# Fitting a minibinder to glutaredoxin 3

A phenylalanine sits between the two active-site cysteines of bacterial glutaredoxin 3, its ring flanked by hydrophobic loops and an acidic patch. This surface is the target for a helical minibinder of 67 residues.

Target sequence: MAGVVMYSSYLCVFCWIAKAMLKKKGVQYELKGVPMIMGWKPPVKNYKEMVERTGGQTTVPQIFVDGEYLGDEETMAALEKRGQLDAALKIASA

Starting binder: SLRRILIRIAIEKFRIQIRLYLLRRASSSPRERRRYRRLAKELQADMLRFAVEVSTGPFARLLEEDQ

Folding the sequences together gives this model.
């Protein structure tokens, strides 16, 4: 099974969209939270890690599959429209 | 308190993000849809950068003392 990791935050509409797409596909995924609200002690480490691993992206969501950068929610939507999202998520064809 | 004010600001920025998303969904123009998404993403980037600065900069000391 592919290891899907999503950098995500509270107060994020696009993160809801990405989660819905993954749930519809039945994909298990790990969430790495990044800070959106001040006064909570969120993992700043995850934000810095996300920026580094994506080569400079400062928004959420950001999705990785087996450690390789896939893209954001728009990337997934484009792949789904082309019929390529299952392959990108490494979902076995039945 | 300072913490509560910062939380309120974050919530208001989120409400703007929601409105931009709804405008995008209501738009039939690909150009307008891309513009609304871009604005929402720019706002989100600002929200994340600010949250990090508050969590790790001079304000972090003040927030810790407020607790």
């Amino acid at each position: 099974m592919a290891g899907v990791v999503m950098y995500s935050s509270y107060l994020c509409v696009f993160c809801w969209i990405a989660k819905a797409m993954l749930k519809k596909k039945g994909v298990q995924y790990e969430l790495k939270g990044v800070p959106m609200i001040m006064g909570w002690k969120p993992p700043v480490k995850n934000y810095k890690e996300m920026v580094e691993r994506t080569g400079g992206q400062t928004t959420v969501p950001q999705i990785f599959v087996d450690g390789e950068y896939l893209g954001d929610e728009e990337t997934m939507a484009a792949l789904e429209k082309r019929g390529q999202l299952d392959a990108a998520l490494k979902i076995a064809s039945a | 308190s300072l913490r509560r004010i910062l939380i309120r600001i974050a919530i208001e920025k989120f409400r703007i993000q929601i409105r931009l998303y709804l405008l995008r969904r209501a738009s039939s123009s690909p150009r307008e849809r891309r513009r609304y998404r871009r604005l929402a993403k720019e706002l989100q980037a600002d929200m994340l950068r600010f949250a990090v600065e508050v969590s790790t900069g001079p304000f972090a000391r003040l927030l810790e003392e407020d607790q």

All structures here are models, so every effect on binding is predicted rather than measured. Each mutant is built on, and compared with, the best design so far, called the baseline.

## 1. L48I

Problem: Binder Leu48 lies on helix 2. What happens when L48I moves its branch point?

Solution: Computed binding is essentially unchanged. Leucine touches target Met36, Tyr47, Thr59 and Val60; isoleucine keeps the first two and trades the others for Val34. Either shape seems to suit this hydrophobic patch, and the baseline stays.

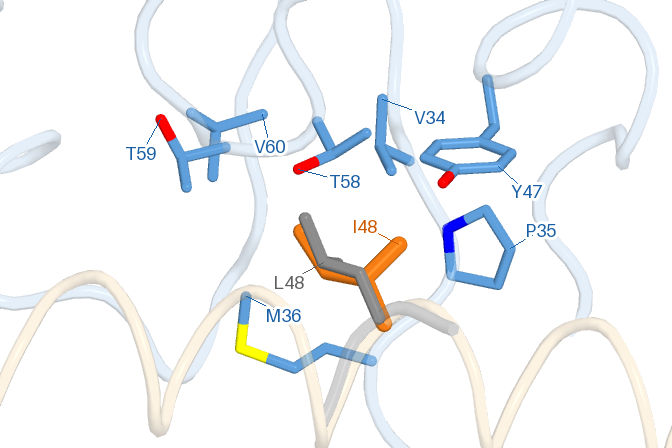
L48I near target Val34, Met36 and Tyr47, with the old side chain gray, the new one orange and target residues blue. The close-ups each come from a single predicted structure, whose polar contacts are dashed; the text goes by what most predictions agree on, which may be fewer bonds.

## 2. F14Y and L48Y

Problem: How does the binder fare with a tyrosine on each of its first two helices, through F14Y and L48Y?

Solution: The mutant ranks far worse. Binder Phe14 covers target Leu11, Cys12, Val13 and Trp16, whereas its replacement reaches only Leu11. Binder Tyr48 still meets target Met36, Tyr47 and Val60. Burying hydroxyl groups may be costly, but neither replacement can be blamed individually.

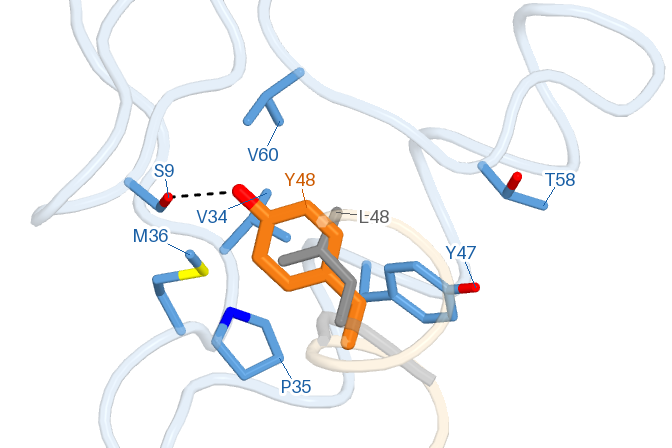
L48Y among target Val34, Met36, Tyr47 and Val60.

## 3. V54F

Problem: What does V54F, an aromatic ring late in helix 2, change?

Solution: The calculation shows no real preference. Valine and phenylalanine both rest against target Met38, so the larger side chain finds no additional partner. The binder keeps Val54.

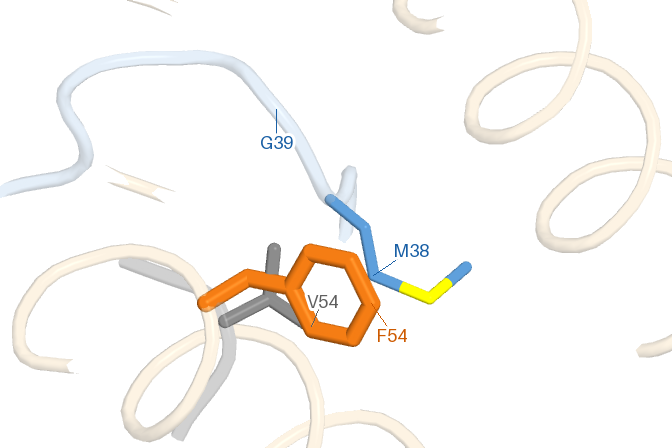
V54F beside target Met38 and Gly39.

## 4. I18M and A40R

Problem: I18M adds flexibility on helix 1, and A40R a positive charge on helix 2. What follows?

Solution: The pair is predicted to be severely damaging. In the baseline, binder Ile18 grazes target Val13, and binder Ala40 sits against target Phe14. The mutant cannot be placed reliably on the target, leaving no contacts to explain the loss.

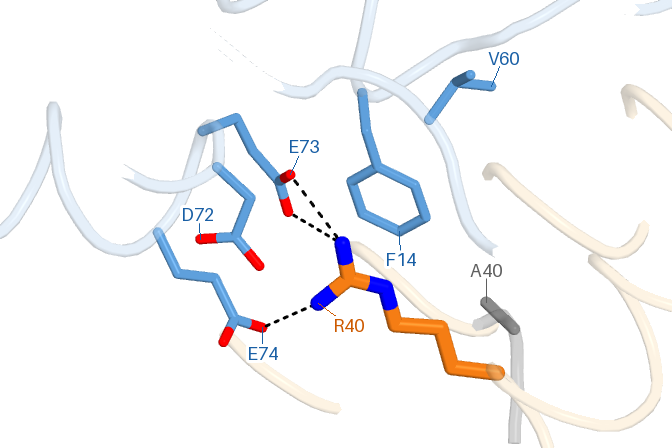
A40R with target Phe14, Asp72, Glu73 and Glu74.

## 5. I7M

Problem: Does the longer reach of I7M, on helix 1, matter?

Solution: This mutant ranks about level with the baseline and is not kept. Binder Ile7 only brushes target Ile37 and Trp40, while methionine settles against Ile37. Elsewhere, binder Arg24 loses its salt bridge to target Glu74, perhaps offsetting the gain.

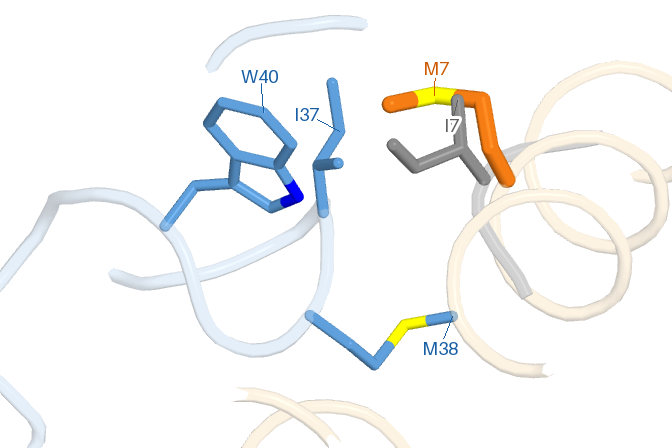
I7M near target Ile37, Met38 and Trp40.

## 6. A40Y

Problem: What happens when A40Y exchanges a methyl group for a large aromatic side chain?

Solution: The replacement is predicted to be tolerated, without benefit. Binder Tyr40 retains contact with target Phe14 and hydrogen-bonds to the backbone of target Val13. Binder Gln17, however, loses its bonds to the target backbone at Leu11 and Val13. The trade looks even, and alanine stays.

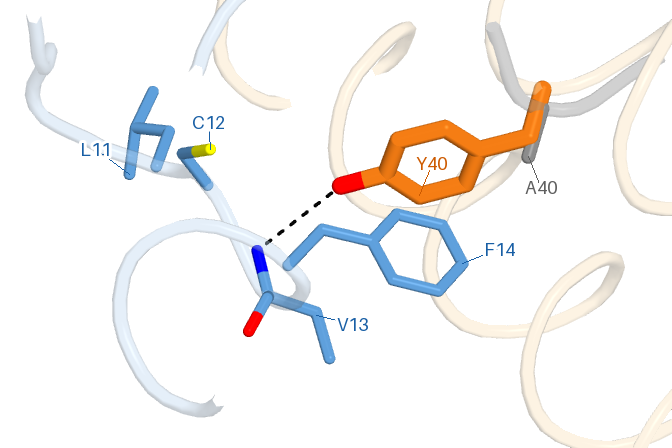
A40Y alongside target Leu11, Val13 and Phe14.

## 7. K41F

Problem: K41F swaps a charge for a ring on helix 2. How does it rank?

Solution: It ranks far worse. Binder Lys41 lies along target Phe14 and Thr59, hydrogen-bonds to the Val60 backbone and forms a salt bridge with Glu73. Phenylalanine keeps only the contact with target Phe14, suggesting that lysine's charged tip supplies much of its value.

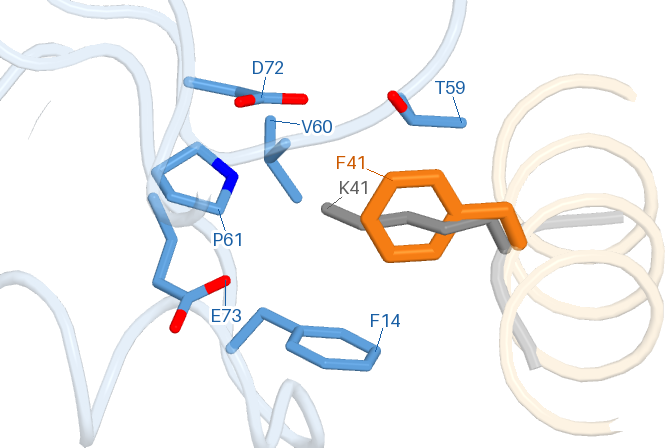
K41F with target Phe14, Thr59, Val60 and Glu73.

## 8. A10E and L48I

Problem: What comes of combining A10E, an acid on helix 1, with L48I?

Solution: The pair is expected to enhance affinity and becomes the baseline. Binder Ala10 scarcely reaches the target, but Glu10 lies against target Ile37 and Met38 and hydrogen-bonds to the Met38 backbone. Binder Ile48 again touches target Val34, Met36 and Tyr47.

Since L48I alone is neutral, A10E probably drives the gain. Even a hydrophobic loop has backbone NH groups that a carboxylate can use.

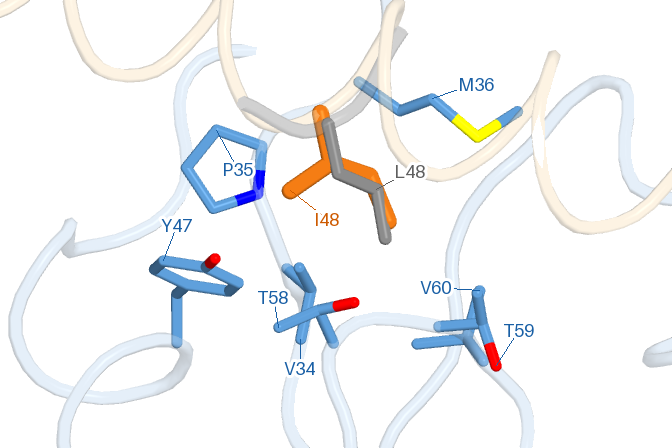
L48I among target Val34, Met36, Tyr47 and Val60.

## 9. R37Y

Problem: Binder Arg37 sits on helix 2. What does R37Y do?

Solution: Computed binding goes down sharply. Arginine forms salt bridges with target Asp72, Glu73 and Glu74. Tyrosine still touches target Phe14 and Glu74 and hydrogen-bonds to Glu73, but the binder shifts, and its Glu10 loses the bond to target Met38. A neutral donor appears a poor substitute for positive charge here.

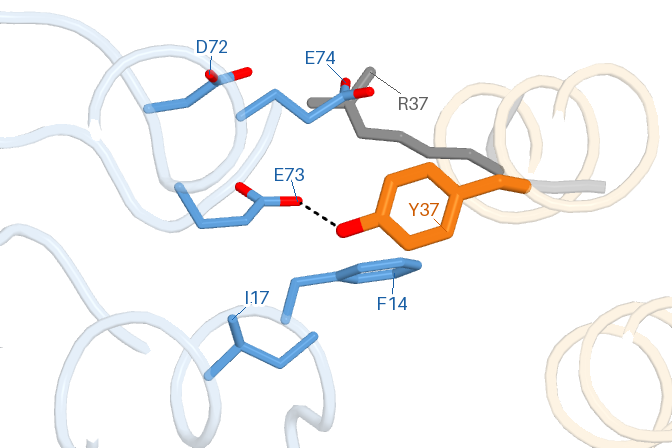
R37Y facing target Phe14, Asp72, Glu73 and Glu74.

## 10. A40L and I48Y

Problem: A40L and I48Y enlarge two side chains on helix 2. What is the result?

Solution: The calculation strongly disfavors the mutant and finds no dependable binding arrangement. In the baseline, binder Ala40 meets target Phe14, and binder Ile48 meets target Val34, Met36 and Tyr47. Crowding by Tyr48 is plausible, given mutant 2, but neither mutant isolates it.

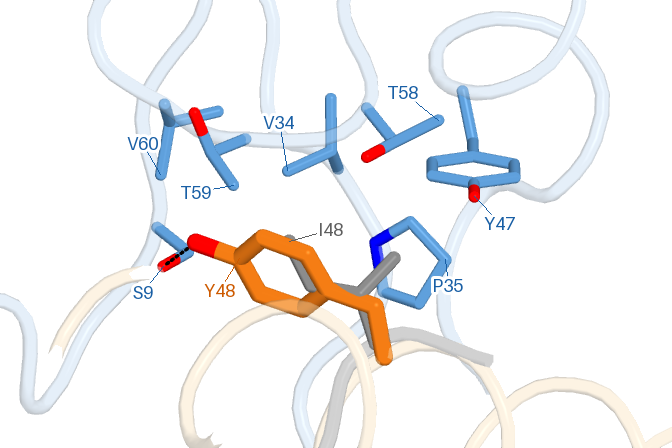
I48Y near target Val34, Tyr47 and Val60.

## 11. K41Y

Problem: With K41Y, the ring at binder position 41 carries a hydroxyl. How does this compare with lysine?

Solution: It is expected to reduce affinity greatly. The model gives no trustworthy placement, so new contacts cannot be read. Both aromatic replacements remove the charge that pairs with target Glu73, a likely shared cause.

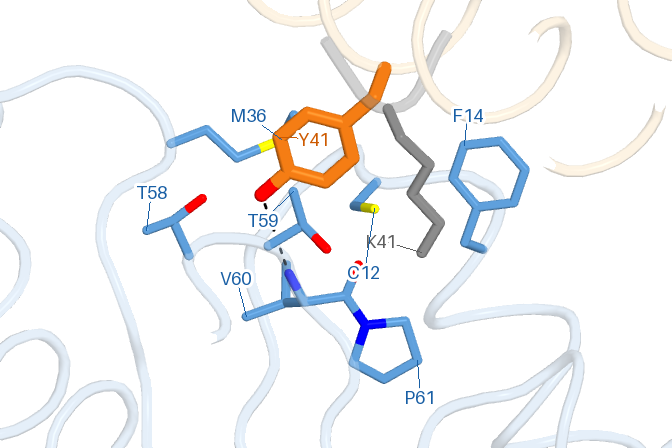
K41Y beside target Phe14, Thr59 and Val60.

## 12. V52M

Problem: What does V52M, a longer hydrophobic side chain on helix 2, bring?

Solution: Computed binding holds steady. Binder Val52 touches target Pro35 and Tyr47, and methionine adds Val44. A wider footprint does not necessarily improve a design, and valine remains in the baseline.

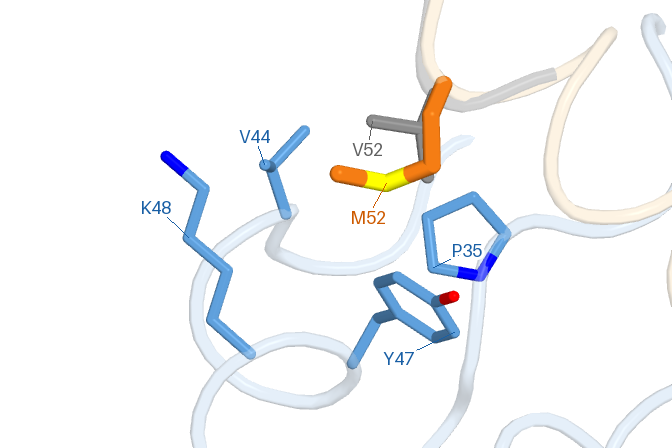
V52M with target Pro35, Val44 and Tyr47.

## 13. I48M

Problem: I48M removes the branch at binder position 48. Does that make a difference?

Solution: The mutant ranks about the same, so isoleucine stays. Methionine keeps target Val34 and Tyr47, giving up Met36 for Thr59 and Val60. Leucine, isoleucine and methionine seem to be alternative ways of filling one space.

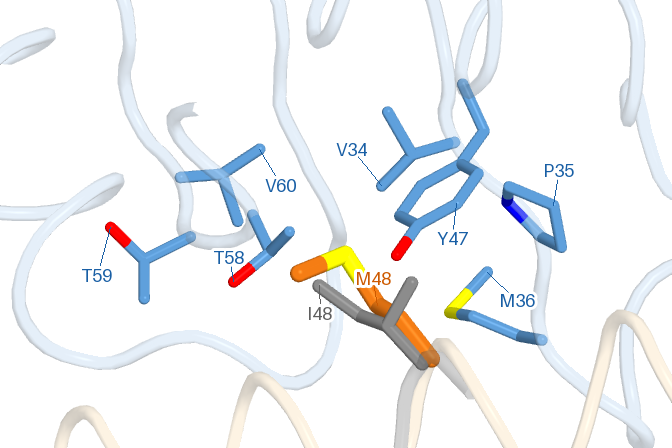
I48M among target Val34, Tyr47, Thr59 and Val60.

## 14. Q17A and I48A

Problem: What happens when Q17A on helix 1 and I48A on helix 2 shorten two side chains?

Solution: Computed binding goes down. Binder Ala48 retains target Tyr47 but loses Val34 and Met36. Binder Gln17 only skims target Leu11 in this baseline, and alanine has no consistent partner. Lost hydrophobic packing is a reasonable explanation, though the two effects cannot be separated.

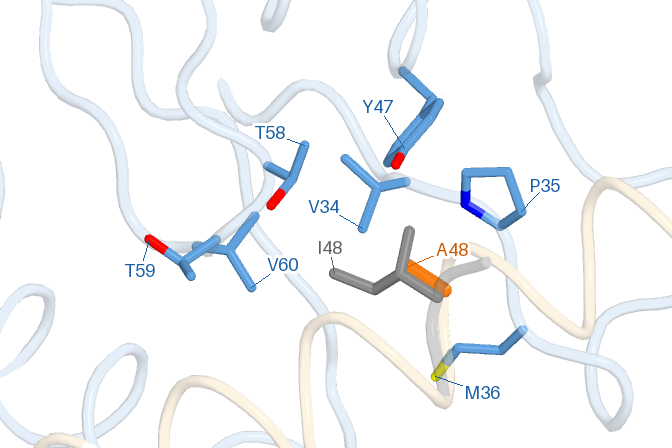
I48A near target Val34, Met36 and Tyr47.

## 15. E10V

Problem: E10V makes binder position 10 hydrophobic. Which residue does the calculation prefer?

Solution: Valine is disfavored. It touches target Met38 but loses glutamate's contact with Ile37 and its hydrogen bond to the Met38 backbone. This supports the inference from mutant 8 that reach and a hydrogen-bond acceptor matter here.

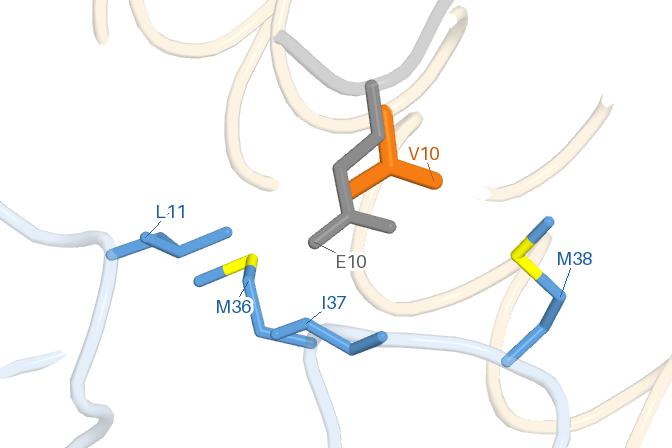
E10V beside target Leu11, Met36, Ile37 and Met38.

## 16. A45R

Problem: How does A45R, a long, charged replacement on helix 2, perform?

Solution: It is predicted to be neutral and is not carried forward. Binder Ala45 hardly meets target Thr58 and Thr59, while arginine hydrogen-bonds to Thr58. That bond may only repay the cost of restraining a flexible side chain and displacing water.

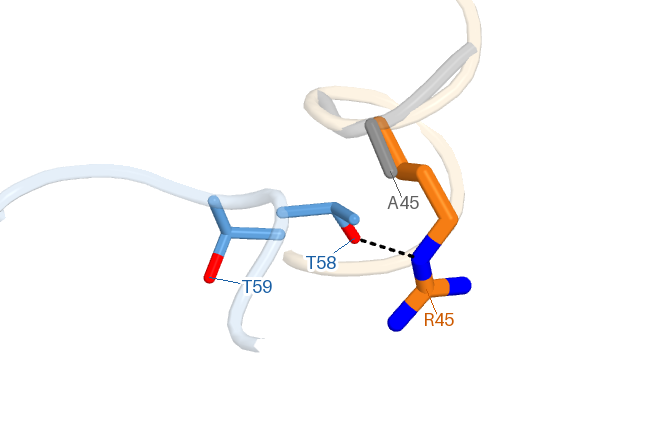
A45R with target Thr58 and Thr59.

## 17. Y21V

Problem: Y21V exchanges a ring on helix 1 for a small branched side chain. What follows?

Solution: Computed binding goes up, and this mutant becomes the baseline. Binder Tyr21 touches target Val13 and Ile17, whereas Val21 meets target Val13 and Phe14. Farther away, binder Arg3 gains hydrogen bonds to the target backbone at Ile37 and Met38. The compact valine may let helix 1 settle more comfortably along its length.

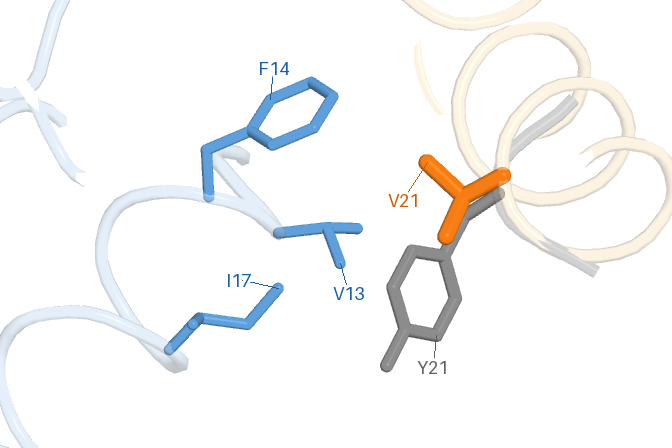
Y21V near target Val13, Phe14 and Ile17.

## 18. A40E

Problem: What does a negative charge at binder position 40, through A40E, do?

Solution: The replacement is predicted to be highly damaging. Alanine rests on target Phe14, but glutamate makes only glancing contact, and binder Arg3 loses its backbone bonds. Size alone is an unlikely cause, since tyrosine is tolerated in mutant 6. More probably, a carboxylate is ill suited beside a hydrophobic ring near an acidic patch.

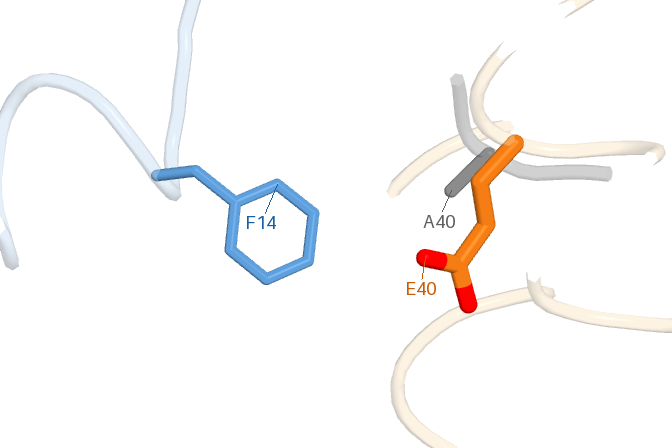
A40E beside target Phe14.

## 19. Q17A and E64M

Problem: How does Q17A fare together with E64M on helix 3?

Solution: The pair ranks worse, and the baseline stands. Here binder Gln17 hydrogen-bonds to the backbone of target Val13, which alanine's side chain cannot do. Binder position 64 has no lasting target contact before or after. Q17A is therefore the likelier cause, although it is never tested alone.

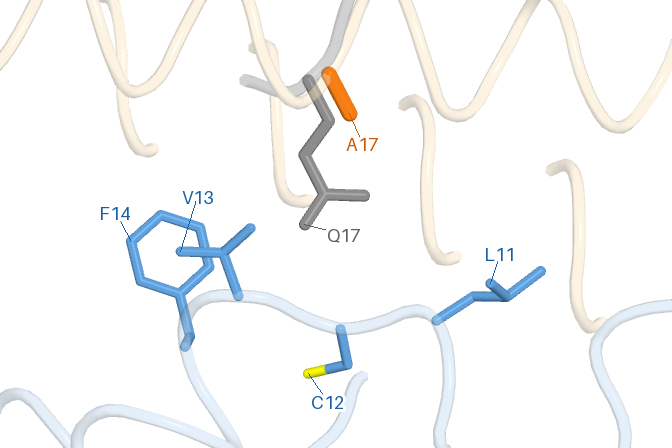
Q17A with target Leu11, Cys12, Val13 and Phe14.

## What the target asks of a binder

The best design is mutant 17, which carries A10E, Y21V and L48I. It ranks far better than the start, and its interface is modeled with confidence.

Final binder: SLRRILIRIEIEKFRIQIRLVLLRRASSSPRERRRYRRLAKELQADMIRFAVEVSTGPFARLLEEDQ

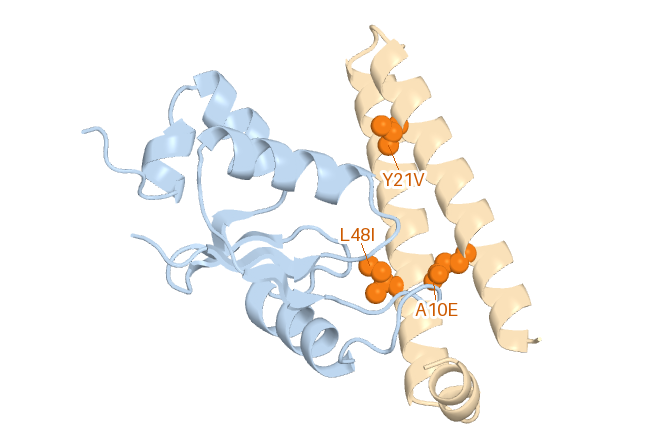
The final complex, with the target pale blue, the binder pale orange and the side chains from A10E, Y21V and L48I as orange spheres.

The predictions favor positive charge at binder Arg37 and Lys41, facing the target's acidic stretch from Asp72 to Glu74. They also favor polar side chains that reach the target backbone: binder Glu10 at target Ile37 and Met38 and, less certainly, binder Gln17 at target Val13.

Among the binder's hydrophobic positions, they prefer compact valine to tyrosine at 21 and accept leucine, isoleucine or methionine at 48. Binder Phe14 covers target Leu11, Cys12, Val13 and Trp16 and seems worth preserving, though its contribution is not isolated.

The calculations argue against aromatic replacements at binder positions 37 and 41, glutamate at 40 and valine at 10. Tyrosine and alanine at 48 are suspect, on evidence from paired replacements only. The longer or larger side chains tried at 7, 45, 52 and 54 bring no predicted advantage.